Researcher: What is the target?

Modeller: It is a thioesterase domain-containing protein from Pseudomonadota, or possibly one domain of it. The site spans helices, a strand edge and neighbouring loops.

Researcher: The target sequence is MKFADLLTSCRASGDLGPMVQSIPYANFLDLRIDIKGDEFTCILPFEKKLIGNPVLPALHGGATGGFLECAGLFYLLWKMDTKTLPKTIDFNIDYLRTGQPRDTFANVVMVKLGRRVANLRIEAWQSSPDKPIALGHCNFMLDA

The starting 80-residue minibinder is GYFVVWPLYIEDDGKFELFFFPTGDEEKAKELAKEMLKEMKEFYKKLAKKAPEMSEEEKEKAQNKANQLFFTPRRVEEDN

The two are predicted to dock like this:
Amino acid sequence: MKFADLLTSCRASGDLGPMVQSIPYANFLDLRIDIKGDEFTCILPFEKKLIGNPVLPALHGGATGGFLECAGLFYLLWKMDTKTLPKTIDFNIDYLRTGQPRDTFANVVMVKLGRRVANLRIEAWQSSPDKPIALGHCNFMLDA
Amino acid sequence: GYFVVWPLYIEDDGKFELFFFPTGDEEKAKELAKEMLKEMKEFYKKLAKKAPEMSEEEKEKAQNKANQLFFTPRRVEEDN
């Protein structure tokens, strides 16, 4: 199935699950998307394979970082009427707290929407949204 | 210039795998990521030796430092 057909199908159903499954990295992370009205939450379910530092233990920083980028991408696919997968122009991340072996949640804020560029802030958290483990700041290129 | 994609790695079948979201010259990004992975493995090996003498707070600080050093995107042409 072509990307555009899959995207159209997901938008019609209101379920981005098939889109997640179609992207190897997102599927490997078993990412989930929870949409309740205007509220978008991306979920990284905990699995033992996500432990990067067994001493603590702690999540891979790369899994956390990739999760944030995926959350931004899926947010835009849900929020915007794009025809292609948005492309990351830049991505900056601040690691604030060590990721624990628990589920991780991400919320996305559209800071600015230009003609072809979306500026997002993405916050990853586990126990409370008030105590994020990482913050992402990024720009995505939308359809040319 | 390019952005180095995330040097993401996840243990798979008892081995670490390096995953990228390419935004530029993929081959240069892979070469940088291999060197970063090598440095990261040495960092965690050193951390594991010190861990019995570290408080939980010290371990968390070390992990946050490792995250910020190894798991951030960067441009290949940004030699600092």

Modeller: Every structure and binding outcome here is a computer prediction, not a measurement. Initially, the binder's strands lie against target Y25, H60 and E69, while its second helix and the following loop cover target N53, L56 and much of F91 to T98. Each step mutates the template, meaning the best design so far.

Researcher: My colleague expects E17S with L47F to bind more poorly than the starting design. Is that so?

Modeller: No, it is predicted to bind more strongly. In the first helix, L47 only grazes target N53, whereas F47 rests against N53, V55 and L56. The larger ring plausibly suits this partly hydrophobic loop. Position 17, in the second strand, makes no lasting contact either way, and some hydrogen bonding to target T98 is lost. Both mutations enter the template.

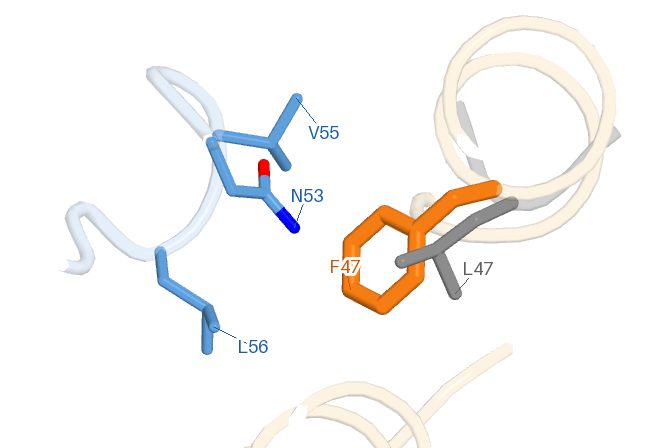
L47F beside target N53, V55 and L56, with the old side chain gray, the new one orange and target residues blue. The close-ups each come from a single predicted structure, whose polar contacts are dashed; a bond that most other predictions lack is treated as absent in the text.

Researcher: Is the K15L, M40E variant a weaker or stronger partner?

Modeller: Apparently neither, by prediction. In the first helix, E40 hydrogen-bonds to target H60, which methionine hardly reaches. Position 15, in the second strand, stays off the target. The pose shifts and binder I10 leaves target K49, perhaps offsetting the new bond. The template stays.

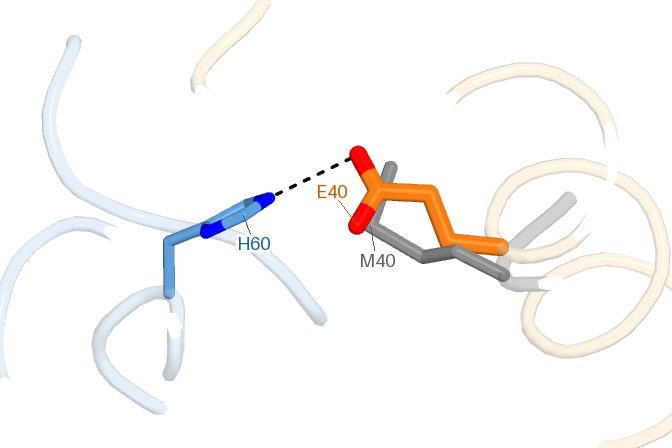
M40E beside target H60.

Researcher: Categorise W6K, D25N and E60Q together: affinity-enhancing, reducing or neutral.

Modeller: Affinity-enhancing, as modelled. In the first strand, W6 hydrogen-bonds to target E69 and covers a patch including Y25, G65 and F91. Lysine trades this for a salt bridge with the negatively charged E69. Loop position 25 of the binder stays out of contact, and position 60, in the second helix, still leans on target T98. The charge pairing may help, but no mutation is isolated. All three are kept.

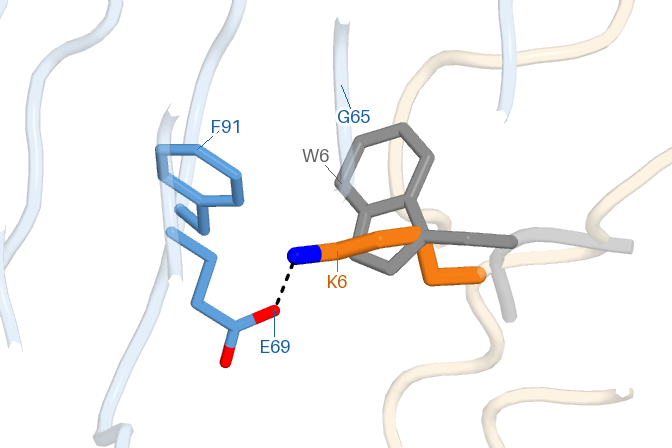
W6K near target G65, E69 and F91, with the old binder laid onto the new pose.

Researcher: Is K15E with F47I and Q68K an upgrade over the template?

Modeller: No, it is a large downgrade in predicted binding. I47 loses the ring's hold on the target loop. In the second helix, Q68 hydrogen-bonds to the backbone of target I93 and Y95, while K68 merely touches Y95. An amide can both donate and accept hydrogen bonds along a strand edge, but lysine only donates. Either loss could matter, while position 15 remains out of contact. The template stands.

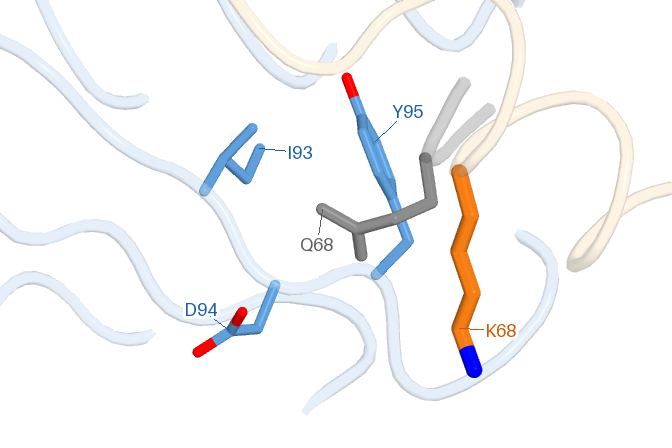
Q68K beside target I93, D94 and Y95.

Researcher: I wonder whether V5M, P22V and E77G make this a weaker binder.

Modeller: Not weaker; the prediction is stronger, in fact. All three sit in loops and start without stable contacts. Only M5 gains any, nestling against target E69, T88 and F91 and pairing its backbone with T88. Its long, flexible side chain probably reaches where valine cannot. The pose shifts, bringing binder F16 onto target L50, H60 and A63, while binder K6 loses its salt bridge. This becomes the template.

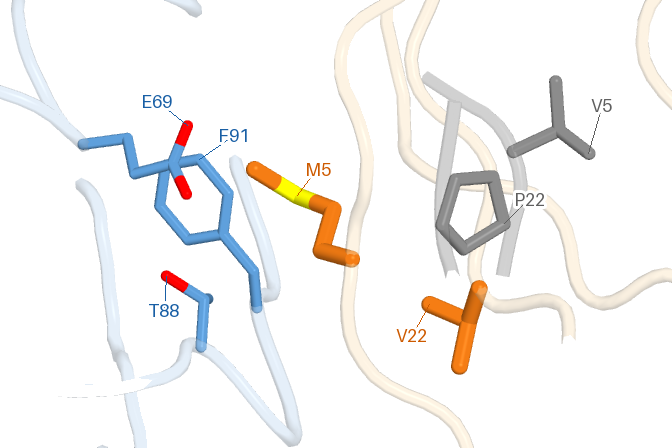
V5M and P22V with target E69, T88 and F91, the old binder laid onto the new pose.

Researcher: Would F20P, F47L and Q60E be expected to raise or lower binding?

Modeller: Lower it, most likely. F20, in the second strand, lies over target G62, G65 and G66, where the lack of side chains leaves room for a ring. Proline loses that contact and may also disturb the strand. L47 scarcely reaches target N53, and E60 holds target T98 only through a backbone hydrogen bond. None is kept.

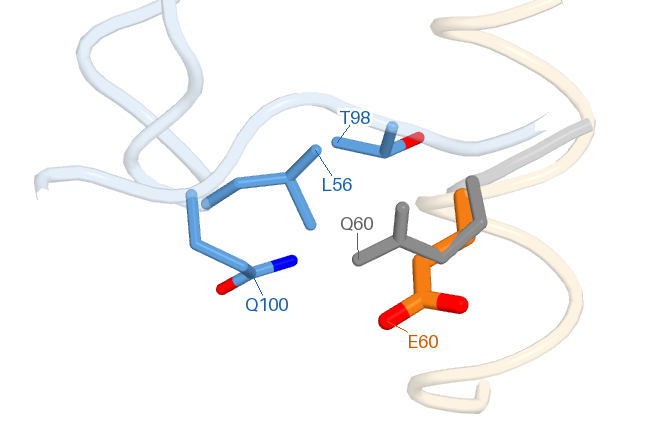
Q60E near target L56, T98 and Q100.

Researcher: Does the M5V, K6R, F47L variant bind more poorly, as my colleague thinks?

Modeller: Yes, far more poorly in the prediction. R6 restores a salt bridge with target E69, but V5 gives up methionine's contacts and L47 most of phenylalanine's. The pose shifts, and binder F16 leaves target L50 and A63. The charge pair seems unable to repay so much lost packing. The template is unchanged.

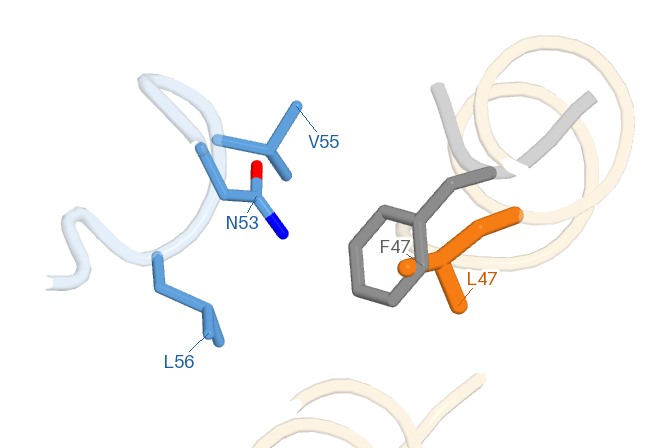
F47L beside target N53, V55 and L56.

Researcher: Do E11A and A51Y make a weaker or stronger partner?

Modeller: Much weaker, as computed. In the first helix, A51 just brushes target V55, while tyrosine presses against V55 and L56. However, binder F47 loses target N53, and binder M5 and F16 also shed contacts, so the bulk may unsettle the fit. Position 11, in the first strand, has no persistent contact in either form. Neither is kept.

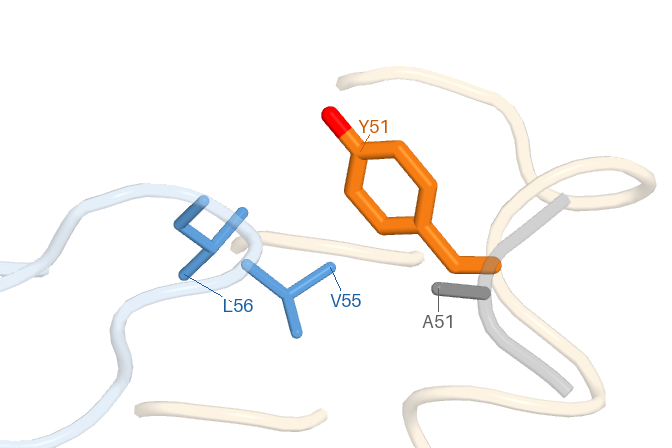
A51Y beside target V55 and L56.

Researcher: How would you categorise F3Y, F20S and F71L for affinity?

Modeller: As reducing predicted affinity. Small, polar S20 uncovers the target's glycine patch. In the loop after the second helix, L71 keeps target H60, G61 and Y95 but loses G62 and the backbone bond to Y95. Loop position 3 loses its faint touch on target T88 and I89, and the pose shifts. The missing rings at 20 and 71 are plausible causes. The template stays.

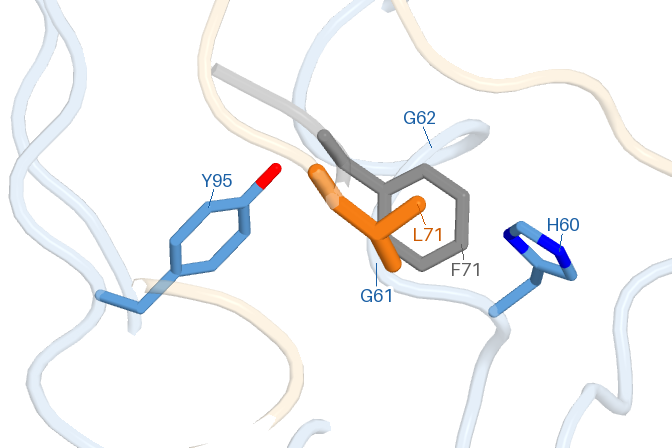
F71L among target H60, G61, G62 and Y95.

Researcher: Is S17P with F47L and F71N an upgrade?

Modeller: No, modelled binding takes a steep downgrade. N71 bonds to target G62, backbone to backbone, but abandons Y95, and L47 releases target V55 and L56. The pose shifts. P17 gains a backbone bond to target H60, yet the new bonds apparently cannot replace the aromatic packing. Nothing carries forward.

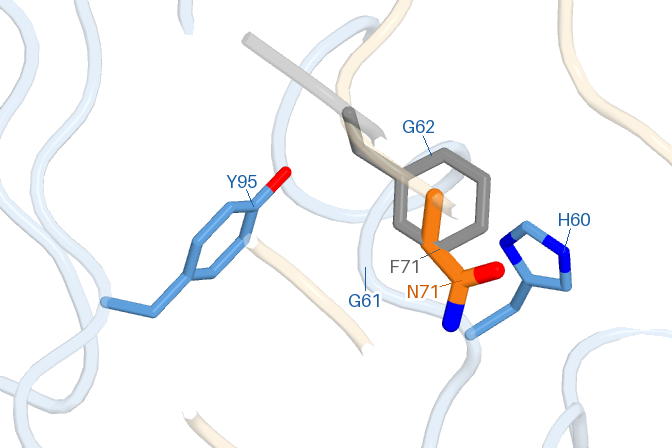
F71N among target H60, G61, G62 and Y95.

Researcher: Can you tell me whether P7D, A51H and Q60E weaken the binder?

Modeller: Yes, it is predicted to be far weaker. No reliable pose emerges, so contacts cannot explain why. In the template, first-strand P7 meets target Y25, A51 sits by target V55 and Q60 bonds to target T98. Added charge or bulk there might be unwelcome, but that is conjecture. The template remains.

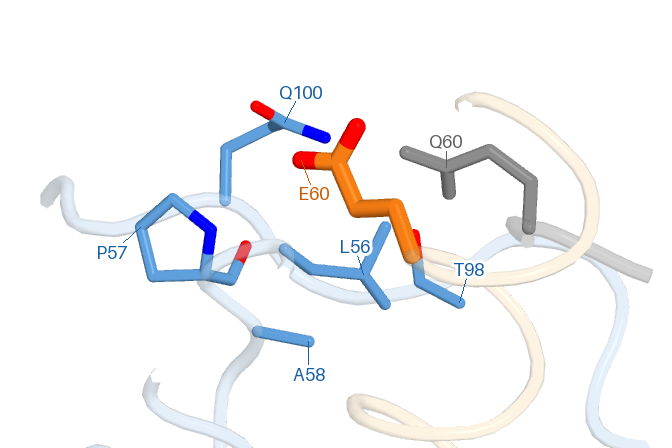
Q60E near target L56, P57, A58, T98 and Q100, with the variant laid onto the earlier design's pose.

Researcher: Relative to the template, should P7A with M40E raise or lower binding?

Modeller: Raise it greatly, the prediction says. A7 keeps proline's contact with target Y25 and restores a backbone NH, which may suit the strand. E40 hydrogen-bonds to target H60, as binder S17 now does, while binder F16 loses its backbone bond there. M40E with K15L makes little difference on an earlier template, so the gain could reflect alanine, the changed surroundings of E40, or both. The pair joins the template.

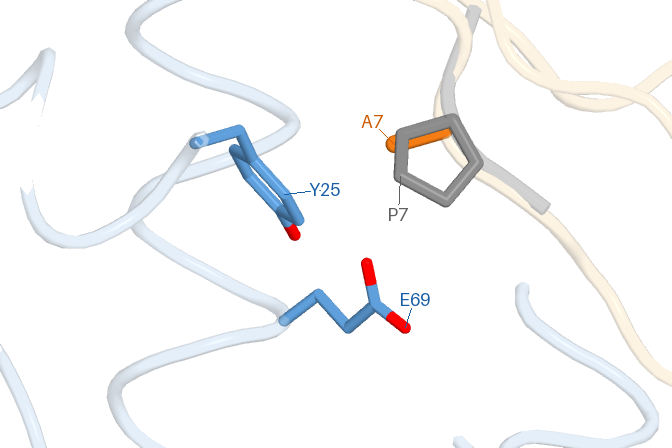
P7A near target Y25 and E69.

Researcher: My colleague suspects that V4I, Y44L and T72L give poorer binding. Is that true?

Modeller: Yes, the prediction agrees. Loop residue 4 moves from target K87 to T88 and F91, gaining a backbone bond to T88 as binder M5 loses its own. In the first helix, L44 keeps target N53 but drops G52, while loop residue L72 adds target I93 to Y95. The gains seem not to cover the losses, and the template stays.

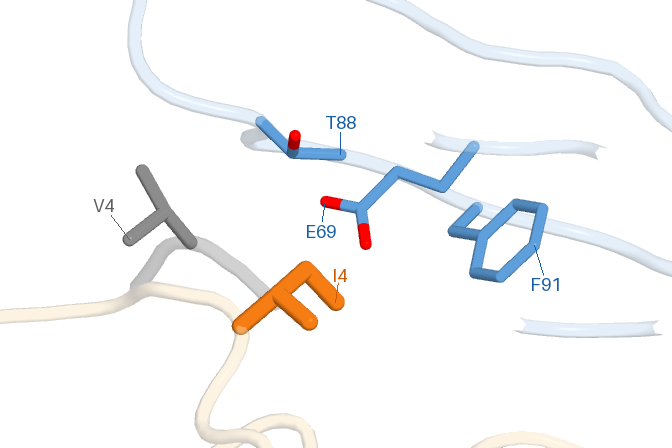
V4I near target E69, T88 and F91, with the old binder laid onto the new pose.

Researcher: Is the F20L, F47L, A51I variant a weaker or stronger partner?

Modeller: Far weaker, it appears from the modelling. L20 covers only G65 of the target's glycine patch, and L47 only skims target N53. I51 settles against target V55, but binder E40 loses its bond to target H60. Leucine probably lacks the broad, flat face that these surfaces favor. None is retained.

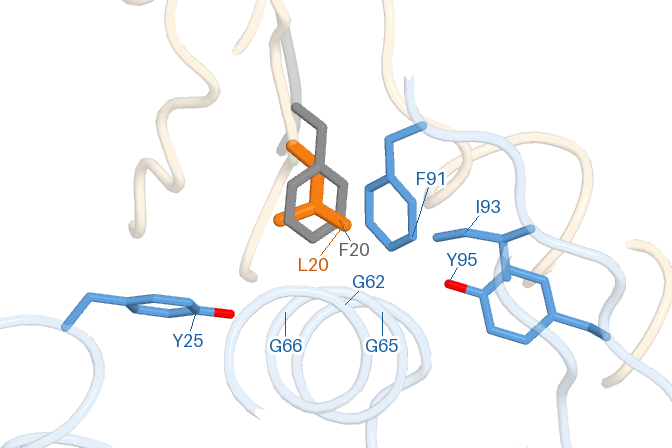
F20L among target Y25, G62, G65, G66, F91, I93 and Y95.

Researcher: Categorise A7I, F47I and N67F: enhancing, reducing or neutral.

Modeller: Reducing, for computed affinity. I7 loses target Y25, and I47 retains only target V55. In the second helix, F67 adds target G61 to asparagine's contact with Y95. Binder V4 and M5 also rearrange, so the cause is hard to assign. The template holds.

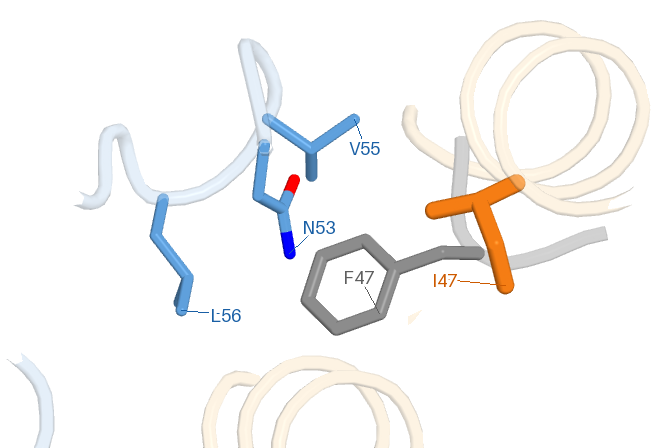
F47I beside target N53, V55 and L56.

Researcher: Would M5F with F20V be an upgrade?

Modeller: No, a downgrade in expected binding. F5 loses methionine's contacts with target E69, T88 and F91, perhaps because a rigid ring fits less readily. V20 leaves the target's glycines for F91, and binder A7 slips off target Y25. Neither is adopted.

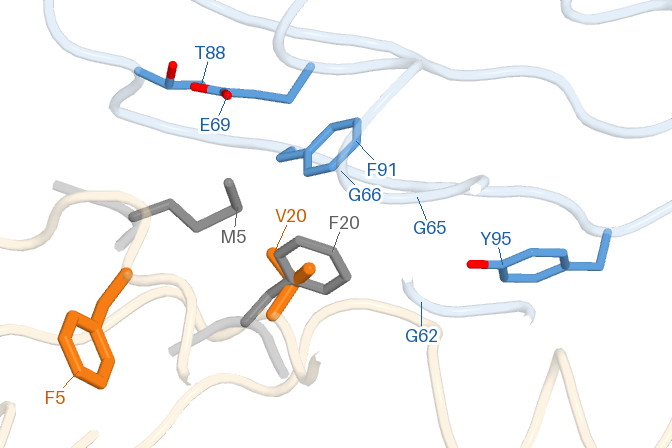
F20V and M5F with target G62, G65, G66, E69, T88, F91 and Y95.

Researcher: Which design is best overall?

Modeller: The template formed at the P7A, M40E step, predicted to bind far better than the start. It carries V5M, W6K, P7A, E17S, P22V, D25N, M40E, L47F, E60Q and E77G, though some may be passengers.

Its sequence is GYFVMKALYIEDDGKFSLFFFVTGNEEKAKELAKEMLKEEKEFYKKFAKKAPEMSEEEKQKAQNKANQLFFTPRRVGEDN

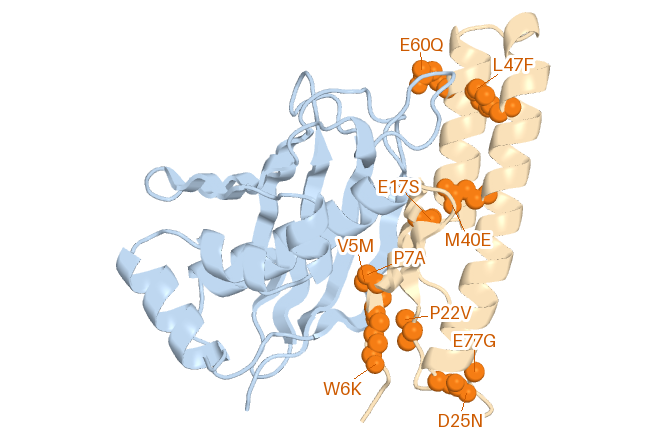
The final complex, with the target pale blue, the binder pale orange and side chains that differ from the start as orange spheres.

Researcher: What does this target want from a binder?

Modeller: The predictions favor aromatic rings on the binder: F20 over the target's helical glycines, F47 against target N53, V55 and L56, and F71 between target H60 and Y95. They also favor flexible M5 by target T88 and F91, and small A7 by target Y25. Polar side chains complete the interface, with E40 and S17 bonding to target H60, and the amides of Q60, Q63, N64 and Q68 to target T98, N53 and the backbone around Y95.

Variants fare worse when they replace those rings, enlarge binder A51, or put valine or phenylalanine in place of binder M5, even when new contacts appear. Because the mutations come in groups, each preference is an inference, with F47 the most consistently supported.